The binder, an antibody Fv, covered a mixed surface on a MoaD/ThiS family protein from Hellea: a helical stretch bearing acidic and polar side chains, flanked by hydrophobic loop and strand residues.

Target: MITILFFGNLGDIFPTMEISLPPSVITIEDLTLWLSENMFISEKTLLKKGNRISINKNIITGNVSLKDGDEIAFMSPLSGG

Starting Fv: VH: EVQLLESGPELVRLGASVKVSCKASGYTFTIHAIYWVKQSHGKSLEWIGYIIAYFDVASYNQKFKGKATLTVDKSSSTAFMHLNSLTSEDSAVYYCARREVGPEKMVLKEYWGQGTSVTVSS VL: DIVMTQAAPSVPVTPGESVSISCRSSKSLLFEDGSTYLYWFLQRPGQSPQLLIYRGSNRASGVPDRFSGSGSGTAFTLRISKVEAEDVGVYYCMQNFEDSYTFGGGTKLDVK

Structure prediction before any mutation:
């Protein structure tokens, strides 16, 4: 099981998701493609410039491997109010 | 075997409503979106919208906002499309479909219903 | 909305020969990360549409190697090498670069 969280503007649309890690999903890039094509949660939206990804509360860069039990958060910048 | 089975042909009057069903089997219904496509006779395909069963959240092509309403019943693994205030321009074949990212490799596949013919008569 | 144009309404072909089907978009479908948001579908007579190509050039599962997609920006090509009789049907391009997905008008492949 992995947990997928959405914050900022993304969180206004998508609640938290808990799913079994699909066997074909090895990395964060695999997960974004899976979300985009399986669920129509567009990777253009998730990976928009300025957006950040954390795994287990650590901000990541690059194509990081995923494992069972991971907590993945997709975060859009909050607008300055 | 993954299958999307749509409801049968509909003959309906101007101004009435119709509800098309799309029964899913052979996969975990909640982790896939179902999307809907309209094909009028002799015309191209038009994308209507999708519904994400996990969230029960729908998104629509602007052209179909107010015309189509997408819902799901998770307990029966069925997606529905409701069309209101029918006009002759709503006469078409309506398809449901879903995408799948392969369980063993990152390659896409799609599954389509057989289509539901809706004929709006005066 | 992004307009998808398939200029040829039909293309004749003899089995065993190769053919190309063209599609143009009114805006670039190339995203900053290099992804191309173009899809190709086939609808055989009396059947539901079938996904052939996703993301510009990737073949969907079960699609034979004789189908290939190419192009970038606003101009796209579906190539079918060594056409078979079963390839008859209408081919549609589609974009999902913007929220309102749009299809081209279709190109009928007339085998023989």
């Amino acid at each position: 099981m992995i947990t997928i969280l959405f914050f900022g503007n993304l969180g206004d649309i998508f609640p938290t998701m808990e799913i079994s890690l699909p066997p074909s999903v090895i990395t964060i890039e695999d997960l974004t493609l899976w979300l985009s094509e399986n669920m129509f949660i567009s990777e253009k939206t998730l990976l928009k410039k300025g957006n950040r990804i954390s795994i287990n509360k650590n901000i990541i860069t690059g194509n990081v491997s995923l494992k069972d039990g991971d907590e993945i958060a997709f975060m859009s910048p909050l607008s300055g109010g | 075997e993954v299958q999307l089975l749509e409801s049968g042909p509909e003959l309906v009057r101007l101004g009435a409503s119709v509800k098309v069903s799309c029964k899913a089997s052979g996969y975990t219904f909640t982790i896939h979106a179902i999307y809907w496509v309209k094909q009028s006779h002799g015309k191209s395909l038009e994308w209507i919208g999708y519904i994400i069963a996990y969230f029960d959240v729908a998104s629509y092509n602007q052209k179909f906002k107010g015309k189509a309403t997408l819902t799901v019943d998770k307990s029966s693994s069925t997606a529905f499309m409701h069309l209101n205030s029918l006009t002759s321009e709503d006469s078409a074949v309506y398809y449901c479909a879903r995408r799948e990212v392969g369980p063993e490799k990152m390659v896409l596949k799609e599954y389509w219903g057989q289509g539901t013919s809706v004929t709006v008569s005066s | 909305d992004i307009v998808m144009t398939q200029a040829a309404p039909s293309v004749p072909v003899t089995p065993g020969e190769s053919v190309s089907i063209s599609c143009r978009s009114s805006k670039s479908l190339l995203f900053e990360d290099g992804s191309t948001y173009l899809y190709w579908f086939l609808q055989r007579p009396g059947q539901s549409p079938q996904l052939l190509i996703y993301r510009g050039s990737n073949r969907a599962s079960g699609v034979p190697d004789r189908f290939s997609g190419s192009g970038s920006g606003t101009a796209f090509t579906l190539r079918i090498s060594k056409v078979e009789a079963e390839d008859v049907g209408v081919y549609y391009c589609m974009q999902n670069f913007e929220d309102s997905y749009t299809f081209g008008g279709g190109t009928k492949l007339d085998v023989k």

Residues are numbered sequentially along each chain; binder residues are marked heavy or light, and the rest are the target's. All structures and binding outcomes were computed, not measured.

## Round 1

Heavy Y50W/light R55E replaced a tyrosine lying against F40 and an arginine that hydrogen-bonded to S36 and formed salt bridges with E37 and E43. Our model suggested that the pair severely hindered recognition. No reliable complex emerged. Placing glutamate beside two acids probably caused repulsion, though the bulkier tryptophan may have contributed.

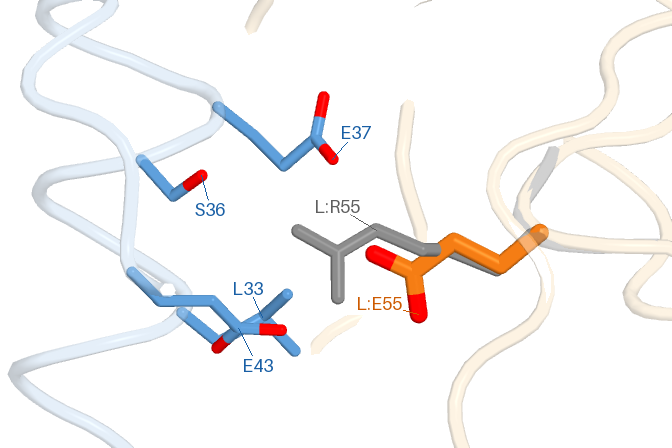
Light R55E laid onto the parent's pose near L33, S36, E37 and E43, with the old side chain gray, the new one orange and target residues blue. Here and below, any dashes link polar atoms that lie close in one sampled model; the text goes by what most predictions agree on, which may be fewer bonds.

## Round 2

Light E32Y changed a CDR-L1 residue with no consistent target contact. In silico, affinity was on par with the parent sequence. The tyrosine hydrogen-bonded to the L47 backbone, apparently adding little.

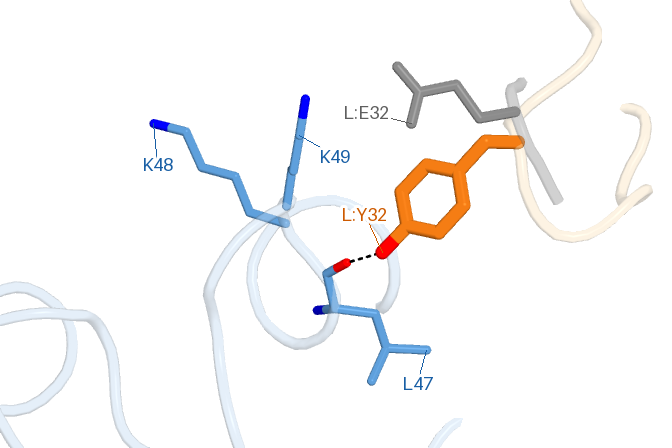
Light E32Y with L47, K48 and K49.

## Round 3

Heavy Y50R/light N96T altered the tyrosine against F40 and an asparagine whose backbone bonded to K44. Binding was predicted to improve, and this became the parent sequence. The arginine still packed against F40 and also hydrogen-bonded to its backbone, heavy I52 reached I41, and light T96 made no lasting contact. The added bond may have helped, but neither edit was tested alone.

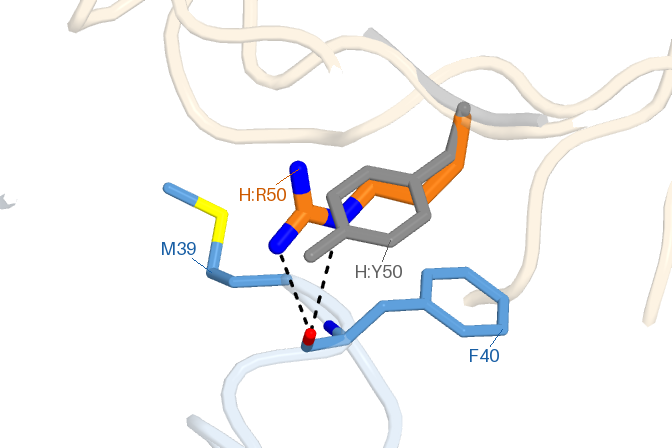
Heavy Y50R with M39 and F40.

## Round 4

Heavy Y54R/V101Q changed a tyrosine that touched M17 and bonded to the E18 backbone, and a valine resting on W34. The modelled association deteriorated sharply. The arginine kept the E18 bond but left M17, while the glutamine traded W34 for a hydrogen bond to N38. Heavy I31 and H32 lost their N38 bonds. Polar side chains seemed poor substitutes for hydrophobic packing at one or both sites.

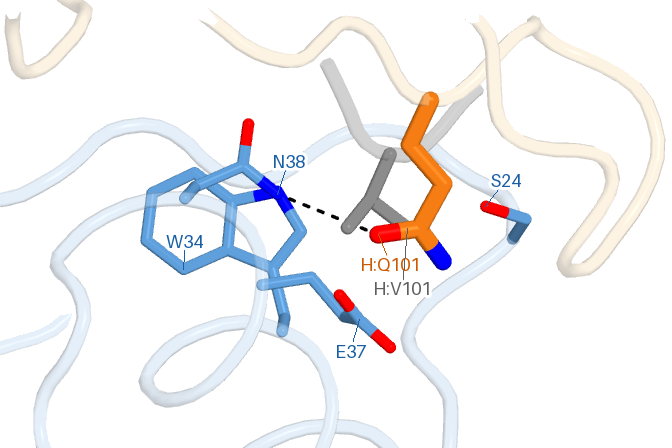
Heavy V101Q with S24, W34, E37 and N38.

## Round 5

Light Y39R replaced a tyrosine that both packed against and hydrogen-bonded to E37. The computed result was a large loss relative to the parent sequence. Arginine formed a salt bridge with E37, but the packing disappeared, as did heavy-chain bonds to N38 and S24. With heavy R99 and light R55 already paired with E37, another positive charge may have crowded the site.

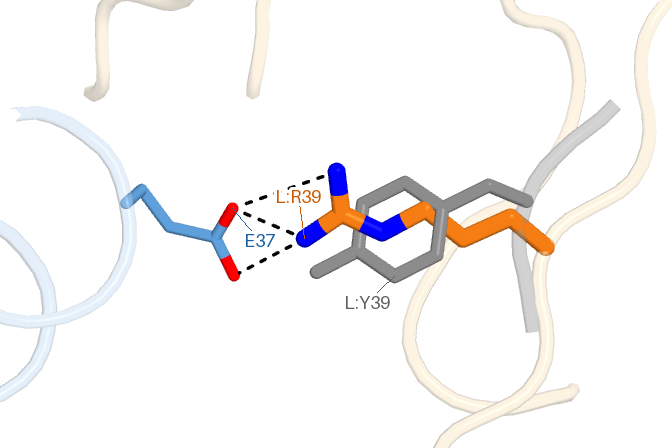
Light Y39R with E37.

## Round 6

Heavy E100P/V101T altered two CDR-H3 neighbours, one grazing N38 and the other packed against W34. The predicted consequence was a steep drop in binding. The model found no dependable pose. Proline may have distorted the loop, or threonine's hydroxyl may have suited W34 poorly.

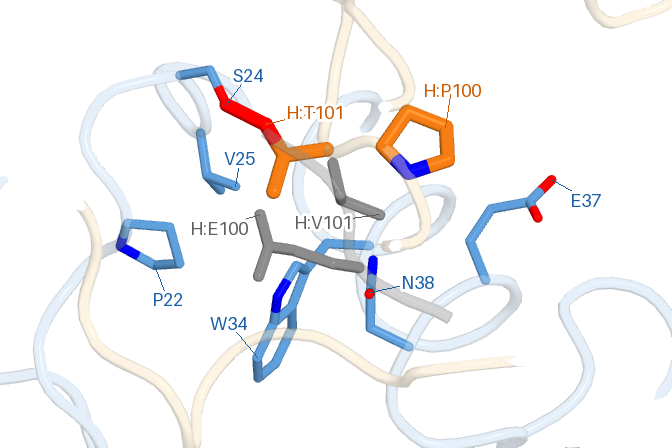
Heavy E100P/V101T with P22, S24, V25, W34, E37 and N38.

## Round 7

Heavy I52Y enlarged a CDR-H2 residue nestled against M39 and I41. Our model suggested that it greatly hindered recognition. The ring touched N38, M39 and F40, but heavy R50 lost its bond to the F40 backbone and heavy F55 left F14. Tyrosine was probably too bulky for its neighbours to stay seated.

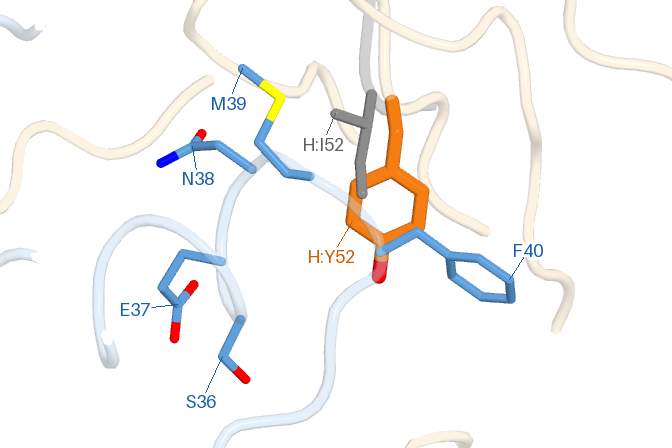
Heavy I52Y with S36, E37, N38, M39 and F40, the parent laid onto the new pose.

## Round 8

Heavy H32T/light Y39A removed a histidine bonded to N38 and the tyrosine holding E37. In silico, affinity declined relative to the parent sequence. Threonine only brushed N38 and M39, alanine made no stable contact, and packing loosened between heavy R99 and E37 and between light Y37 and K44. Given round 5, losing the tyrosine was the likelier cause.

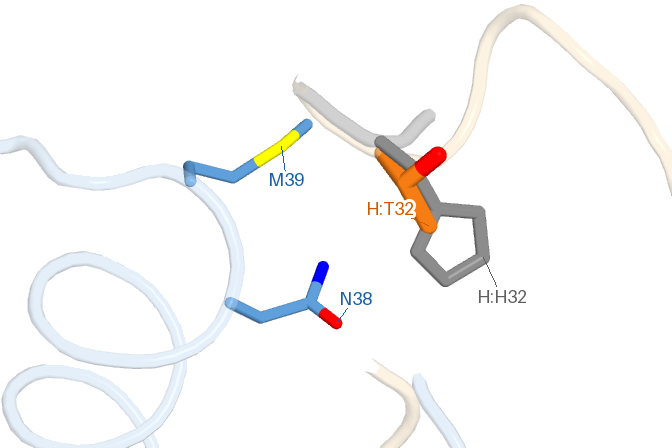
Heavy H32T with N38 and M39.

## Round 9

Heavy H32S changed the same N38-bonded histidine, this time alone. Binding was expected to improve, and the edit joined the parent sequence. Serine merely skimmed N38 and M39, so the contacts did not explain the gain. A smaller side chain may have let CDR-H1 sit more comfortably.

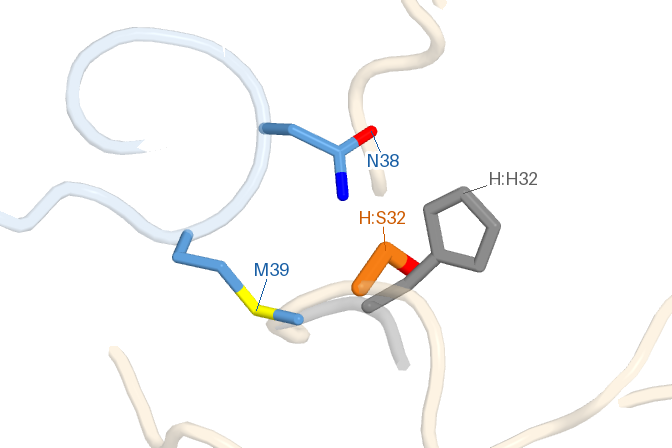
Heavy H32S with N38 and M39.

## Round 10

Heavy S32H/R50Y restored two starting residues, replacing the serine near N38 and the arginine on F40. The predicted association deteriorated markedly. Histidine regained its N38 bond, but tyrosine packed against F40 without bonding to its backbone. Heavy I31 lost its N38 bond and heavy I52 left I41. This agreed with rounds 3 and 9, without separating the two reversions.

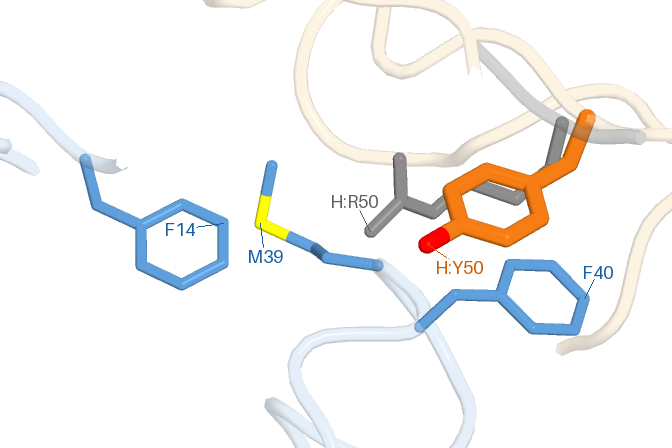
Heavy R50Y with F14, M39 and F40.

## Round 11

Heavy R50H/V57I changed the arginine on F40 and a valine at the fringe of I13. The computed result was a gain, and both edits entered the parent sequence. Histidine packed against F40 without the backbone bond, so that bond was evidently dispensable. Isoleucine lightly touched I13 and P15. Heavy I31 gained W34, though it and heavy A33 lost their N38 bonds. Better packing was plausible, but neither edit could be credited individually.

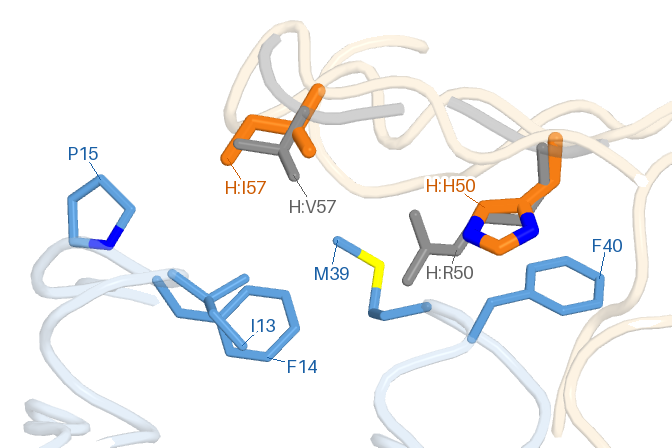
Heavy R50H/V57I with I13, F14, P15, M39 and F40.

## Round 12

Heavy S32H/light E32Y replaced the serine beside N38 and M39 and a glutamate that now grazed K49. The modelled consequence was weaker binding. Histidine bonded to N38 again, and tyrosine packed against K49. Since light E32Y had been neutral earlier and serine had outperformed histidine, the heavy edit was probably responsible.

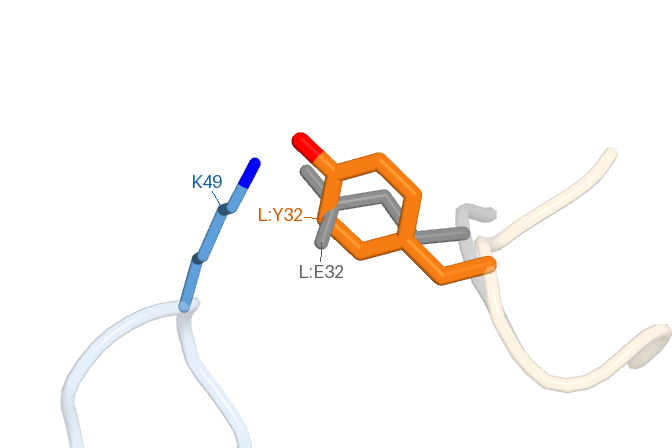
Light E32Y with K49.

## Round 13

Heavy I31L/P103E altered an isoleucine against I19 and W34 and a proline just reaching P23 and S24. Our model suggested that recognition was essentially unaffected. Leucine kept I19 and exchanged W34 for a backbone bond to N38, while glutamate lay against P22. These trades appeared to balance.

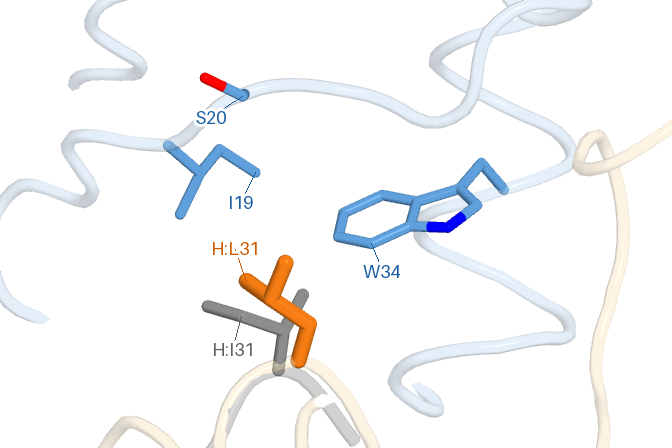
Heavy I31L with I19, S20 and W34.

## Round 14

Heavy I52L swapped the isoleucine on M39 for its isomer. In silico, affinity fell below that of the parent sequence. Leucine touched F14 as well as M39, and heavy I31 left W34 as backbone bonds to N38 returned. Together with round 7, this suggested that isoleucine's shape mattered as well as its size.

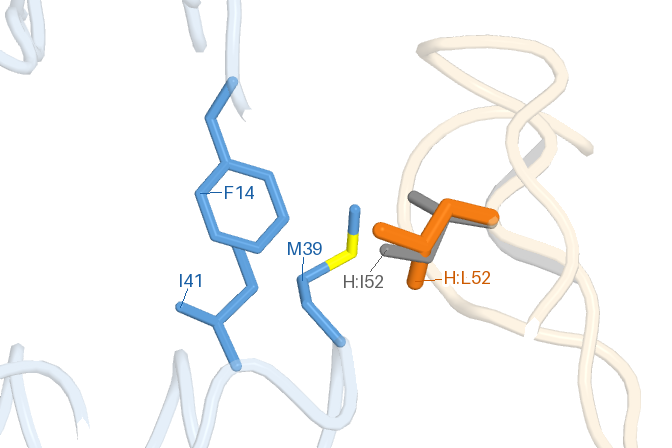
Heavy I52L with F14, M39 and I41.

## Round 15

Heavy P103E alone replaced the proline near P23 and S24. Binding was predicted to stay about the same. Glutamate again met P22, and the backbones of heavy G102 and E104 bonded to S24. This loop position seemed tolerant.

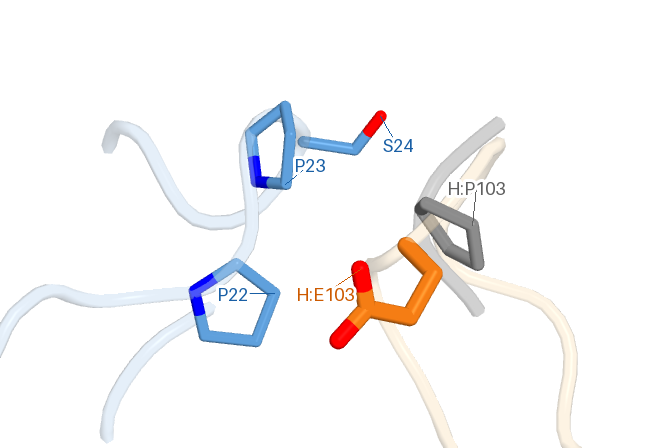
Heavy P103E with P22, P23 and S24.

## Round 16

Light D33N neutralized an aspartate sitting close to the like-charged E43. The modelled association held steady. Asparagine hydrogen-bonded to E43 and light F31 reached L47, while heavy I31 again traded W34 for N38. The repulsion may have been mild, perhaps offset by light R55.

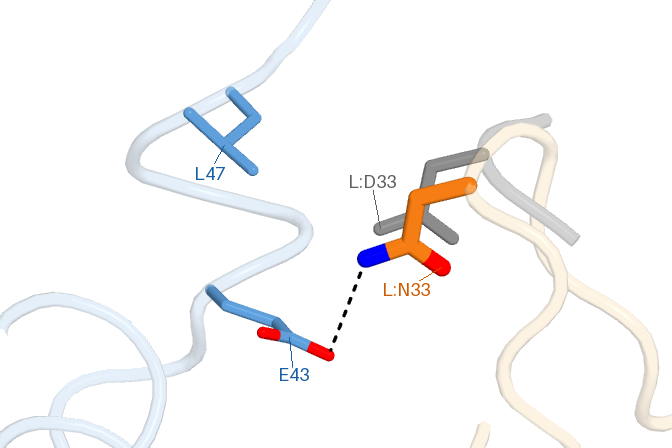
Light D33N with E43 and L47.

## What the predictions favor

The best design came from round 11 and carried heavy H32S/Y50H/V57I and light N96T. It had a confidently modelled interface and far better predicted binding than the start.

Final Fv: VH: EVQLLESGPELVRLGASVKVSCKASGYTFTISAIYWVKQSHGKSLEWIGHIIAYFDIASYNQKFKGKATLTVDKSSSTAFMHLNSLTSEDSAVYYCARREVGPEKMVLKEYWGQGTSVTVSS VL: DIVMTQAAPSVPVTPGESVSISCRSSKSLLFEDGSTYLYWFLQRPGQSPQLLIYRGSNRASGVPDRFSGSGSGTAFTLRISKVEAEDVGVYYCMQTFEDSYTFGGGTKLDVK

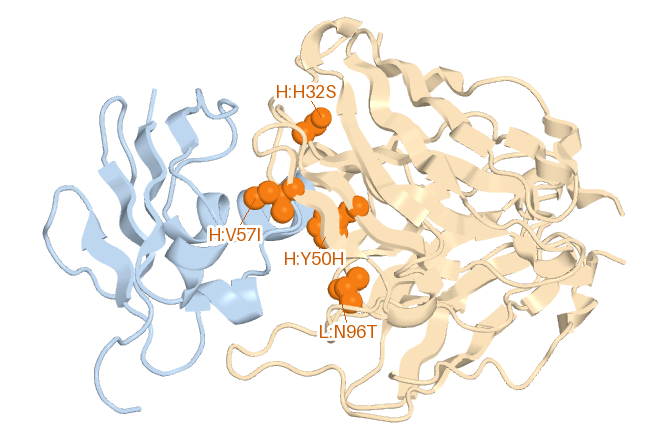
The final complex, target pale blue and binder pale orange, with side chains changed from the start as orange spheres.

The predictions favored hydrophobic cover for the target's nonpolar residues: heavy I52 on M39, heavy Y54 and F55 over F14, P15 and M17, and heavy I31 and V101 on W34. F40 was met by heavy A33, Y35 and H50 and light Y101. The acidic E37 and E43 were matched by arginines and tyrosines (heavy R99; light R55, Y37 and Y39), and K44 by light F31 and F97. Beside N38, a small serine at heavy 32 was preferred to a hydrogen-bonding histidine.

They argued against tyrosine or leucine at heavy 52 and against replacing light Y39, even with a complementary charge. On the evidence of paired edits only, they also disfavored an acid at light 55, polar replacements for heavy Y54 or V101, and proline at heavy 100. Extra hydrogen bonds at light 32 and 33 brought no predicted gain.